A cysteine set among valines on a run of β-strands is the most distinctive residue of this site, a largely nonpolar surface bordered by helices bearing histidines. The target is an aspartate/homoserine dehydrogenase NAD-binding domain-containing protein from the grasses (Poaceae).

Target sequence: MPQAQARAVLPVVLLGCGGVGRHLLRHIVSCRPLHANQGVAIRVVGVADSSSLLVADDVRASGLDDALLNDLCSAKSAGSPLSSLLARGHCQVFNKPEAMGKVIDAATMLGRTTGLVIVDCSATYDTVGVLKDAVDHGCCVVLANKKPLTCAYEDFKKLTSHFRQIRFESTVCTSY

Starting minibinder, 79 residues: RRRQRRRRRLIRFIAKLLHHLVLHLSFVDEIKKYYDDHHDDDDDDDDDDDDVIEALLSKAMEKFNSIFEIILSAYRRSQ

Predicted complex (target, then binder):
């Protein structure tokens, strides 16, 4: 008898689609089969840049599909606005200041139901209020460290030490 | 109700993993910017620098997925 394996869908909104944000999106798309084999899907429901938000038509029902996410990465690498993606369908674009209200709408709909993670790769003052409101609605927030890392050895050692602390017990971690 | 608690725990775990991935990507991005700013015009072997950046990104993705599997296994065991 097939057992319907419950798949955990984890909604995400990405604020900022510079180099870091685009790499994150590429990673999510490229690892879809791996995550699905583990019973998990990261569903990107919205992506914002400095001027606008691209968001799924109904964040409760679906997210931005992988083809759209790949096109988004390509368009932003080429300097095109998020509105250039509207022709793909199943999405909407909102300009600031309305865009931030739509992020709060997503937080209100998802934060205490499915959950929502907001990843802020922009690290501007423009997002602080939105992120505080999102936490109040039960969202998790991930902030990118925007401080320029000099290539100083001390900063590199600190990051390496941090990865060692995040590494799990030796019995569950495999070597390379 | 128990389902909601477990789901919130999973969301928090995934948020933690995303945090570490984003920090690593930010670090790699700073290394790339440093090399771009400090290279002479004679350094036309951009492919070598791209290979190093790509290797670092690939390693970050492998680590993220490995930790992701560990956390999901623990999540399923805690049912």
């Amino acid at each position: 008898m097939p057992q319907a394996q419950a798949r955990a869908v984890l909604p995400v909104v990405l604020l900022g689609c510079g180099g870091v944000g685009r790499h994150l999106l590429r990673h999510i798309v490229s690892c879809r089969p791996l995550h699905a084999n583990q019973g998990v899907a990261i569903r990107v429901v919205g992506v914002a840049d400095s001027s606008s938000l691209l968001v799924a038509d109904d964040v409760r029902a679906s997210g931005l599909d992988d083809a759209l996410l790949n096109d988004l990465c390509s368009a932003k690498s080429a300097g095109s606005p998020l509105s250039s993606l509207l022709a793909r369908g199943h999405c909407q674009v909102f300009n600031k200041p309305e865009a931030m209200g739509k992020v709060i709408d997503a937080a209100t709909m998802l934060g205490r139901t499915t959950g929502l993670v907001i990843v802020d790769c922009s690290a501007t003052y423009d997002t602080v209020g939105v992120l505080k409101d999102a936490v109040d609605h039960g969202c998790c927030v991930v902030l990118a460290n925007k401080k320029p890392l000099t290539c100083a050895y001390e900063d590199f050692k600190k990051l390496t030490s941090h990865f060692r602390q995040i590494r799990f017990e030796s019995t569950v971690c495999t070597s390379y | 109700r128990r389902r909601q608690r477990r789901r919130r725990r999973l969301i928090r775990f995934i948020a933690k993993l995303l945090h570490h991935l984003v920090l690593h990507l930010s670090f790699v991005d700073e290394i790339k910017k440093y090399y771009d700013d400090h290279h002479d015009d004679d350094d036309d072997d951009d492919d070598d620098d791209d290979d190093v950046i790509e290797a670092l990104l690939s390693k970050a993705m492998e680590k993220f997925n490995s930790i992701f599997e560990i956390i999901l296994s623990a999540y399923r065991r805690s049912q």

All structures here are predicted, and the binding outcomes are computed from them, not measured. Binder helix 1 runs across the target's strands, past that cysteine, Cys140, toward target Val20. Helix 2 follows the target from His23 to Val40. Each trial mutates the template, meaning the best design so far.

Trial 1 is p.Arg8Leu + p.Leu57Tyr + p.Met61Ile. On helix 2, Leu57 rests against target His23 and Met61 against His27, while Arg8 on helix 1 has no lasting partner. With these mutations in place, the binder appears in the model to match the template, which stays. The pose shifts, but Tyr57 and Ile61 meet the same histidines and Leu8 remains free, suggesting some tolerance along this edge.

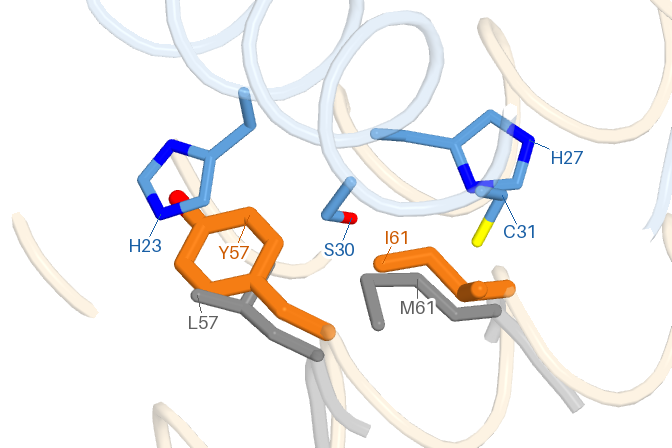
Binder p.Leu57Tyr + p.Met61Ile beside target His23 and His27, with old side chains gray, new ones orange and target residues blue. The close-ups each come from a single predicted structure, whose polar contacts are dashed; the text counts only contacts that most of the models share.

Trial 2 is p.Ile11Tyr + p.Ser26Lys + p.Phe27Leu, all on helix 1. Ile11 sits against target Leu10, Gly115 and Val117, Ser26 grazes Val20, and Phe27 makes no stable contact. Against the target, this variant is predicted to perform worse than the template and is dropped. Tyr11 hydrogen-bonds to the backbone of target Leu116 and Cys140, and Lys26 meets Val20, but the pose moves and binder Arg7 and Leu10 lose packing. The larger ring may be displacing its neighbors.

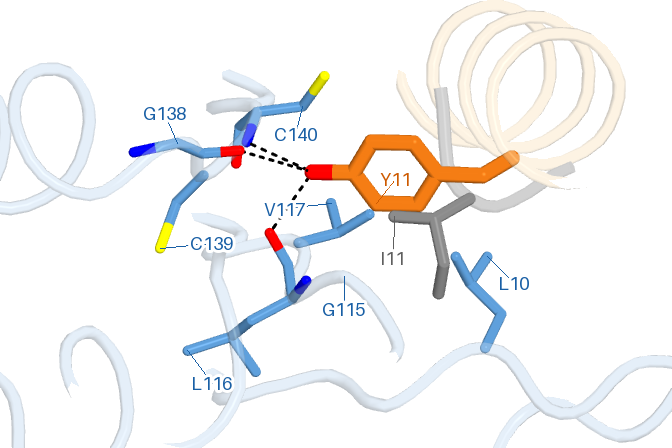
Binder p.Ile11Tyr among target Leu10, Leu116, Val117 and Cys140.

Trial 3, p.Ile11Val + p.Phe64Ala, shortens the same isoleucine and removes a helix 2 ring that touches target His35. The pair leaves the binder's predicted hold as it was, and the template stands. In a shifted pose, Val11 keeps target Leu10 and trades Gly115 and Val117 for Cys140, while Ala64 reaches nothing. Binder Leu18 picks up target Val117, which may compensate.

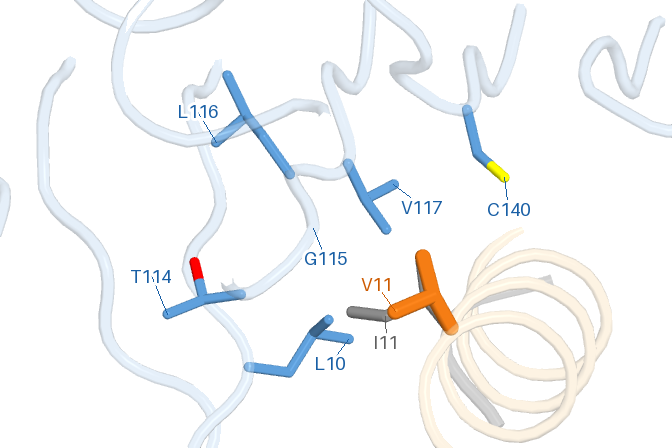
Binder p.Ile11Val near target Leu10, Gly115, Val117 and Cys140.

Trial 4 is p.Glu69Val + p.Arg76Tyr. Both helix 2 residues engage target Gln38, Glu69 by packing and Arg76 by a hydrogen bond. The change does not appreciably alter computed affinity and is not kept. The pose adjusts, with Val69 against target Leu34 and Tyr76 bonded to the Gln38 backbone, apparently an even exchange.

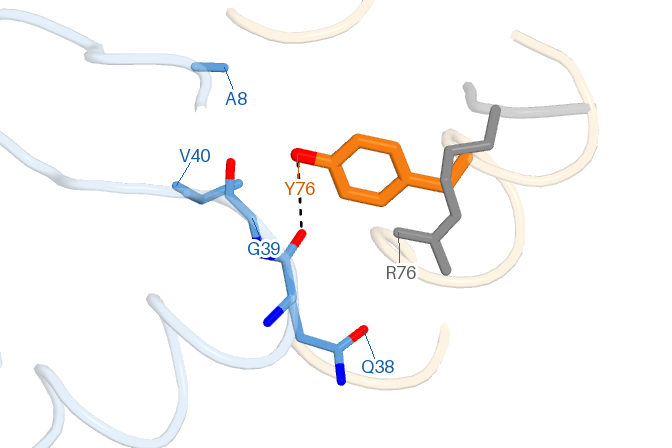
Binder p.Arg76Tyr beside target Gln38, Gly39 and Val40.

Trial 5 is p.Phe27Met + p.Ile67Tyr + p.Ile71Val. Phe27 has no regular partner, and both helix 2 isoleucines lean on target Phe168. Think of this set as a predicted upgrade to binding; it becomes the template. None of the new side chains holds a target contact, and binder Arg76 loses its bond to target Gln38, so the contacts do not explain the gain.

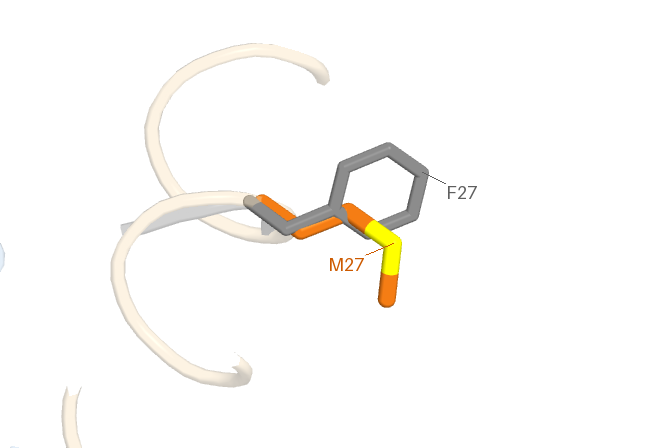
Binder p.Phe27Met, with the old binder overlaid on the new pose and no target residue near enough to draw.

Trial 6 is p.Leu18Tyr + p.Asp29Trp, on helix 1. Leu18 lies loosely among target Val12, Leu24, Val117, Val119 and Val142, and Asp29 touches Val20. With both aromatics in place, the binder is predicted to underperform the template by a wide margin. Tyr18 hydrogen-bonds to target His35 and Trp29 covers Gly19 and Val20, but the pose shifts, and binder Ile11 and Ala15 lose contacts around the strands. A bulky polar ring may fit poorly in that greasy hollow, though Trp29 could share the blame.

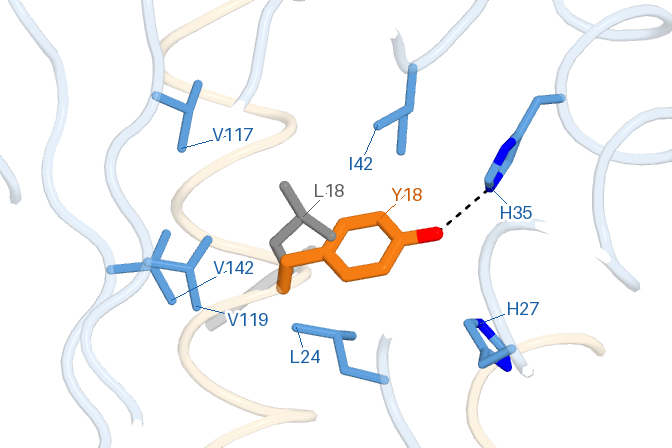
Binder p.Leu18Tyr among target Leu24, His27, His35 and Ile42.

Trial 7 is p.His19Gln + p.Leu25Phe + p.Arg76His. On helix 1, His19 contacts target Val142 and Leu25 contacts His23 and Leu24; Arg76 now only skims Gln38. The variant performs on par with the template in the prediction and is set aside. Gln19 and His76 bond to the target backbone at Leu143 and Gln38, respectively, and Phe25 adds target His27. The pose moves and binder Ile11 loses target Val117, perhaps offsetting those additions.

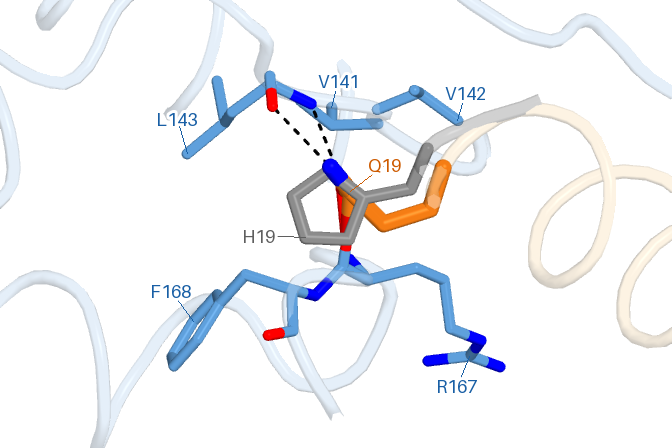
Binder p.His19Gln beside target Val142 and Leu143.

Trial 8 is p.Ile11Val + p.Val22Trp. Ile11 still meets target Leu10, Gly115 and Val117, while Val22, further along helix 1, nestles against Cys121 and Ala144. The pair leaves the modelled hold looser than the template's. Val11 contacts target Leu10 and Cys140, Trp22 trades Cys121 for Val20, and binder Ala15 loses target Cys140. Since Val11 is tolerated in trial 3, the bulk of tryptophan is the likelier cause, although the backgrounds differ.

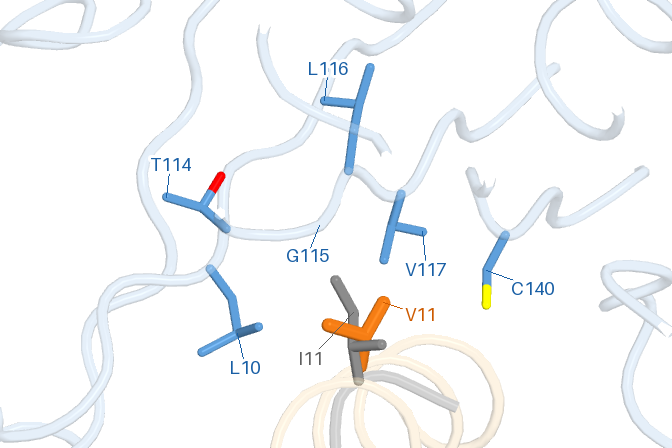
Binder p.Ile11Val with target Leu10, Val117 and Cys140.

Trial 9 is p.Leu17Tyr + p.His19Gln. In the middle of helix 1, Leu17 has no consistent partner and His19 lies against target Val142. The change greatly increases predicted affinity, and this design becomes the template. In a shifted pose, Tyr17 hydrogen-bonds to target His27, while Gln19 bonds to the Leu143 backbone and touches Val142 and Phe163. Binder Ile14, Val22 and Phe68 gain packing too. Polar anchors on both sides of the helix may seat it better. Gln19 brings no net gain alongside other mutations in trial 7, so Tyr17 or the pairing may matter, but neither is tested alone.

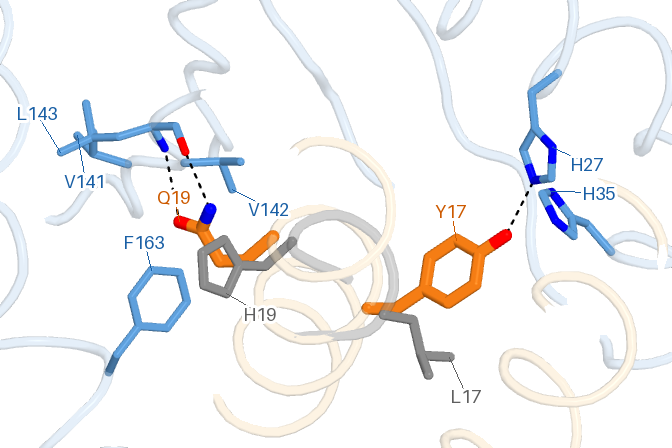
Binder p.Leu17Tyr + p.His19Gln with target His27, Val142, Leu143 and Phe163.

Trial 10 is p.Ser26Gln + p.Ser78Leu. Ser26 brushes target Val20 and Ala144, and Ser78, at the end of helix 2, is unengaged. Think of the pair as a computed downgrade to binding. Gln26 settles against target Val20 and Leu78 finds no partner. Lys26 also belongs to a losing set, hinting that this position suits a small residue, but no lost contact accounts for the decline.

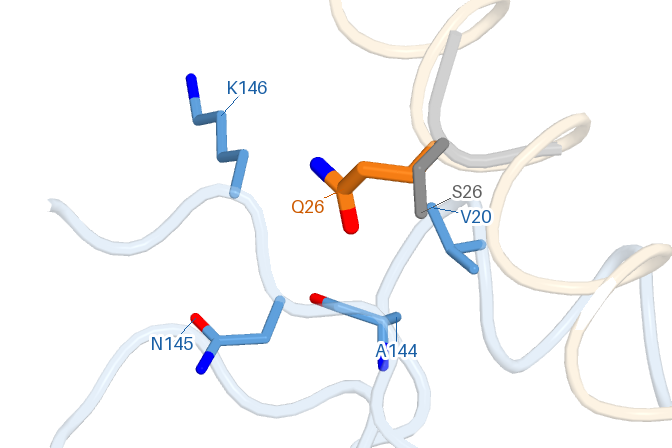
Binder p.Ser26Gln near target Val20 and Ala144.

Trial 11 is p.Leu57Val + p.Ala74Gly, on helix 2. Leu57 touches target His23, and Ala74 has no stable contact. With these smaller residues in place, the binder appears to fall short of the template in the model. Val57 keeps target His23 and the contacts are otherwise unchanged. Both replacements favor helices less than the originals do, which could be the cost.

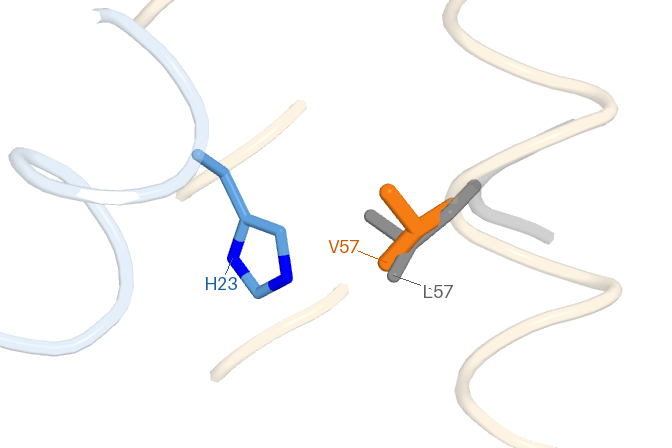
Binder p.Leu57Val beside target His23.

Trial 12 is p.Leu25Phe + p.Asp29Glu + p.Ala74Gly. Leu25 rests on target His23 and Leu24, Asp29 on Val20, and Ala74 is free. Against the target, the variant is expected to perform worse than the template. Phe25 spreads onto target Val20 and His27, Glu29 bonds to His23, and binder Tyr17 gains target His35 and Ile42. However, binder Gln19 loses both its bond to target Leu143 and its Phe163 contact. Gains on the helical side may come at the expense of that anchor.

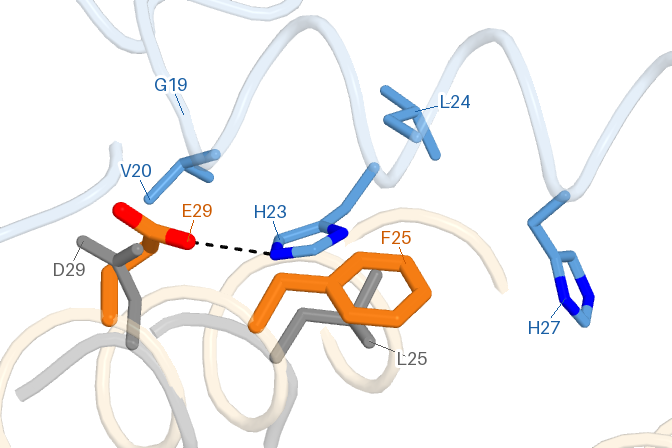
Binder p.Leu25Phe + p.Asp29Glu near target Val20, His23 and His27, with the old binder overlaid on the new pose.

Trial 13 is p.Lys16Ala + p.Asp29Glu + p.Arg76His. Lys16, on helix 1, grazes target Phe163, Asp29 touches Val20, and Arg76 in this template bonds to both the side chain and backbone of Gln38. The set loosens the binder's predicted hold. Ala16 meets target Phe163 and Glu29 adds Gly19, but His76 loses Gln38. Those missing bonds may matter, since His76 retains one in the neutral trial 7.

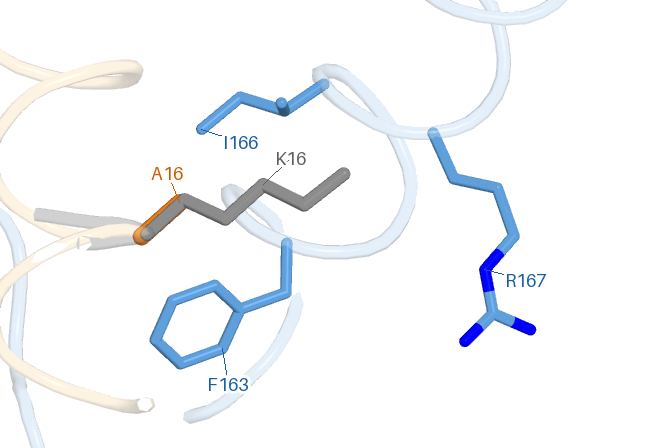
Binder p.Lys16Ala near target Phe163, Ile166 and Arg167.

Trial 14 is p.Lys16Ala + p.Met61Ala + p.Val71Met. Lys16 lies at the fringe of target Phe163, Met61 skims His27, Ser30 and Cys31, and Val71 is unengaged. The change decreases modelled affinity relative to the template. Ala16 and Met71 both reach target Phe168, and Ala61 stays just within range of His27. The contacts offer no clear explanation.

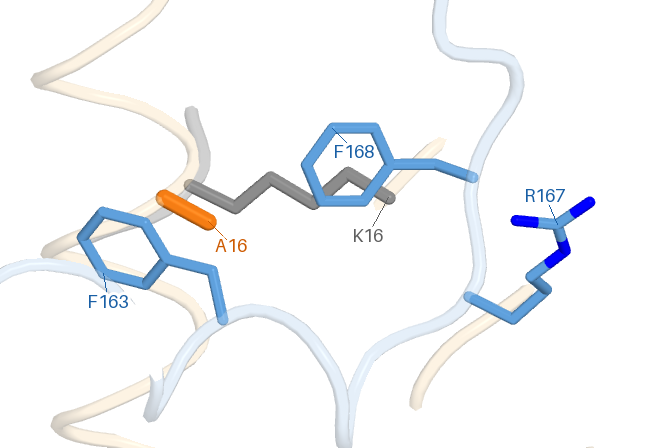
Binder p.Lys16Ala near target Phe163, Arg167 and Phe168.

Trial 15 is p.Lys16Phe + p.Phe68Thr + p.Arg76Leu. Phe68, on helix 2, fits among target Leu34, His35, Gln38 and Val40, Arg76 bonds to Gln38, and Lys16 brushes Phe163. Think of this set as a large downgrade to predicted binding. Thr68 holds no contact, Leu76 touches target Gln38 without bonding, and Phe16 only grazes Thr174. Losing the ring at 68 and the arginine's bonds together plausibly unfastens helix 2.

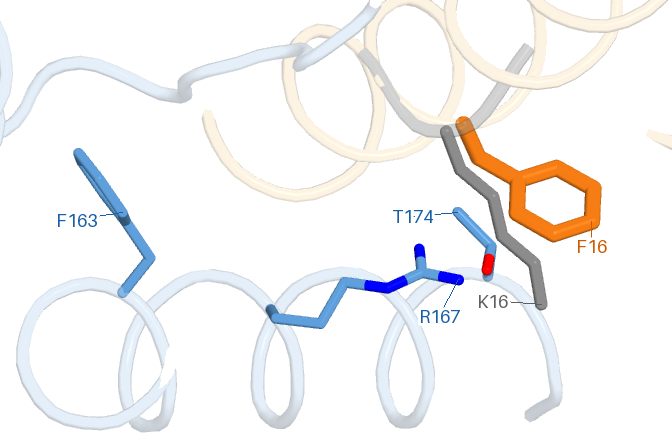
Binder p.Lys16Phe with target Phe163, Arg167 and Thr174.

Trial 16 is p.Leu25Tyr + p.Asn65Tyr + p.Ala74Phe. Leu25 contacts target His23 and Leu24, Asn65 on helix 2 contacts Leu34, and Ala74 has no partner. With these rings in place, the binder is predicted to underperform the template severely. The pose shifts, Tyr25 gives up target Leu24 and bonds to His27, Tyr65 keeps Leu34, and Phe74 stays free. Binder Gln19 loses target Leu143 and Phe163, as in trial 12, suggesting that a ring at 25 disturbs this anchor once Tyr17 is present.

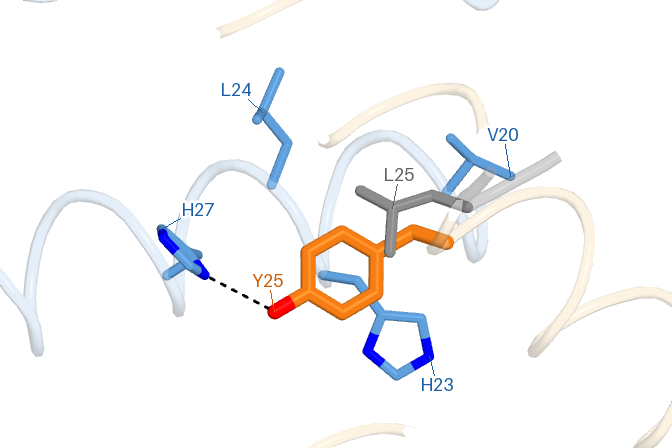
Binder p.Leu25Tyr beside target His23, Leu24 and His27.

The best design overall comes from trial 9 and carries p.Leu17Tyr + p.His19Gln + p.Phe27Met + p.Ile67Tyr + p.Ile71Val. It is predicted to bind far better than the start, with a confidently modelled interface.

Final sequence: RRRQRRRRRLIRFIAKYLQHLVLHLSMVDEIKKYYDDHHDDDDDDDDDDDDVIEALLSKAMEKFNSYFEIVLSAYRRSQ

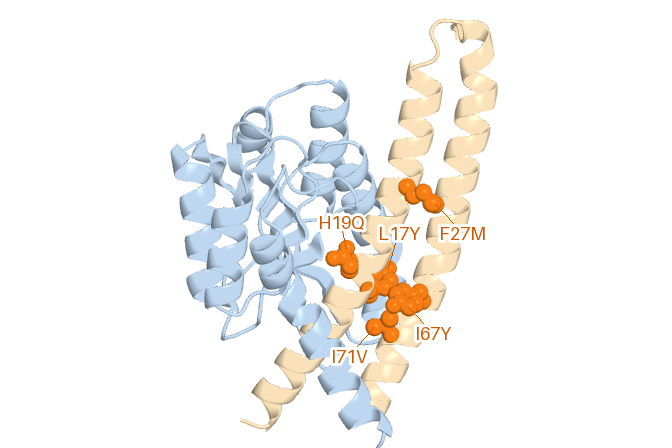
The whole final complex, with the target pale blue, the binder pale orange and side chains that differ from the start as orange spheres.

The predictions favor a helix 1 with compact nonpolar side chains: Leu10, Ile11, Ile14 and Ala15 over the target's strands, and Leu21, Val22 and Leu25 around target Leu24. Hydrogen-bonding groups flank this core, with binder Arg7 reaching the backbone of target Val9 and Thr114, Tyr17 reaching target His27, and Gln19 the backbone of target Leu143. On helix 2, they favor an aromatic ring at 68 beside target His35 and Val40, and a hydrogen-bond donor at 76 for target Gln38.

They disfavor sets that put large aromatics at binder positions 11, 18 or 22, or at 25 alongside Tyr17, and sets that enlarge Ser26 or Asp29, replace Lys16, or put glycine at 74. These lessons all come from combined mutations, so each is tentative. Across them, new contacts seldom improve predicted binding when they cost helix 1 its grip on the target's strands.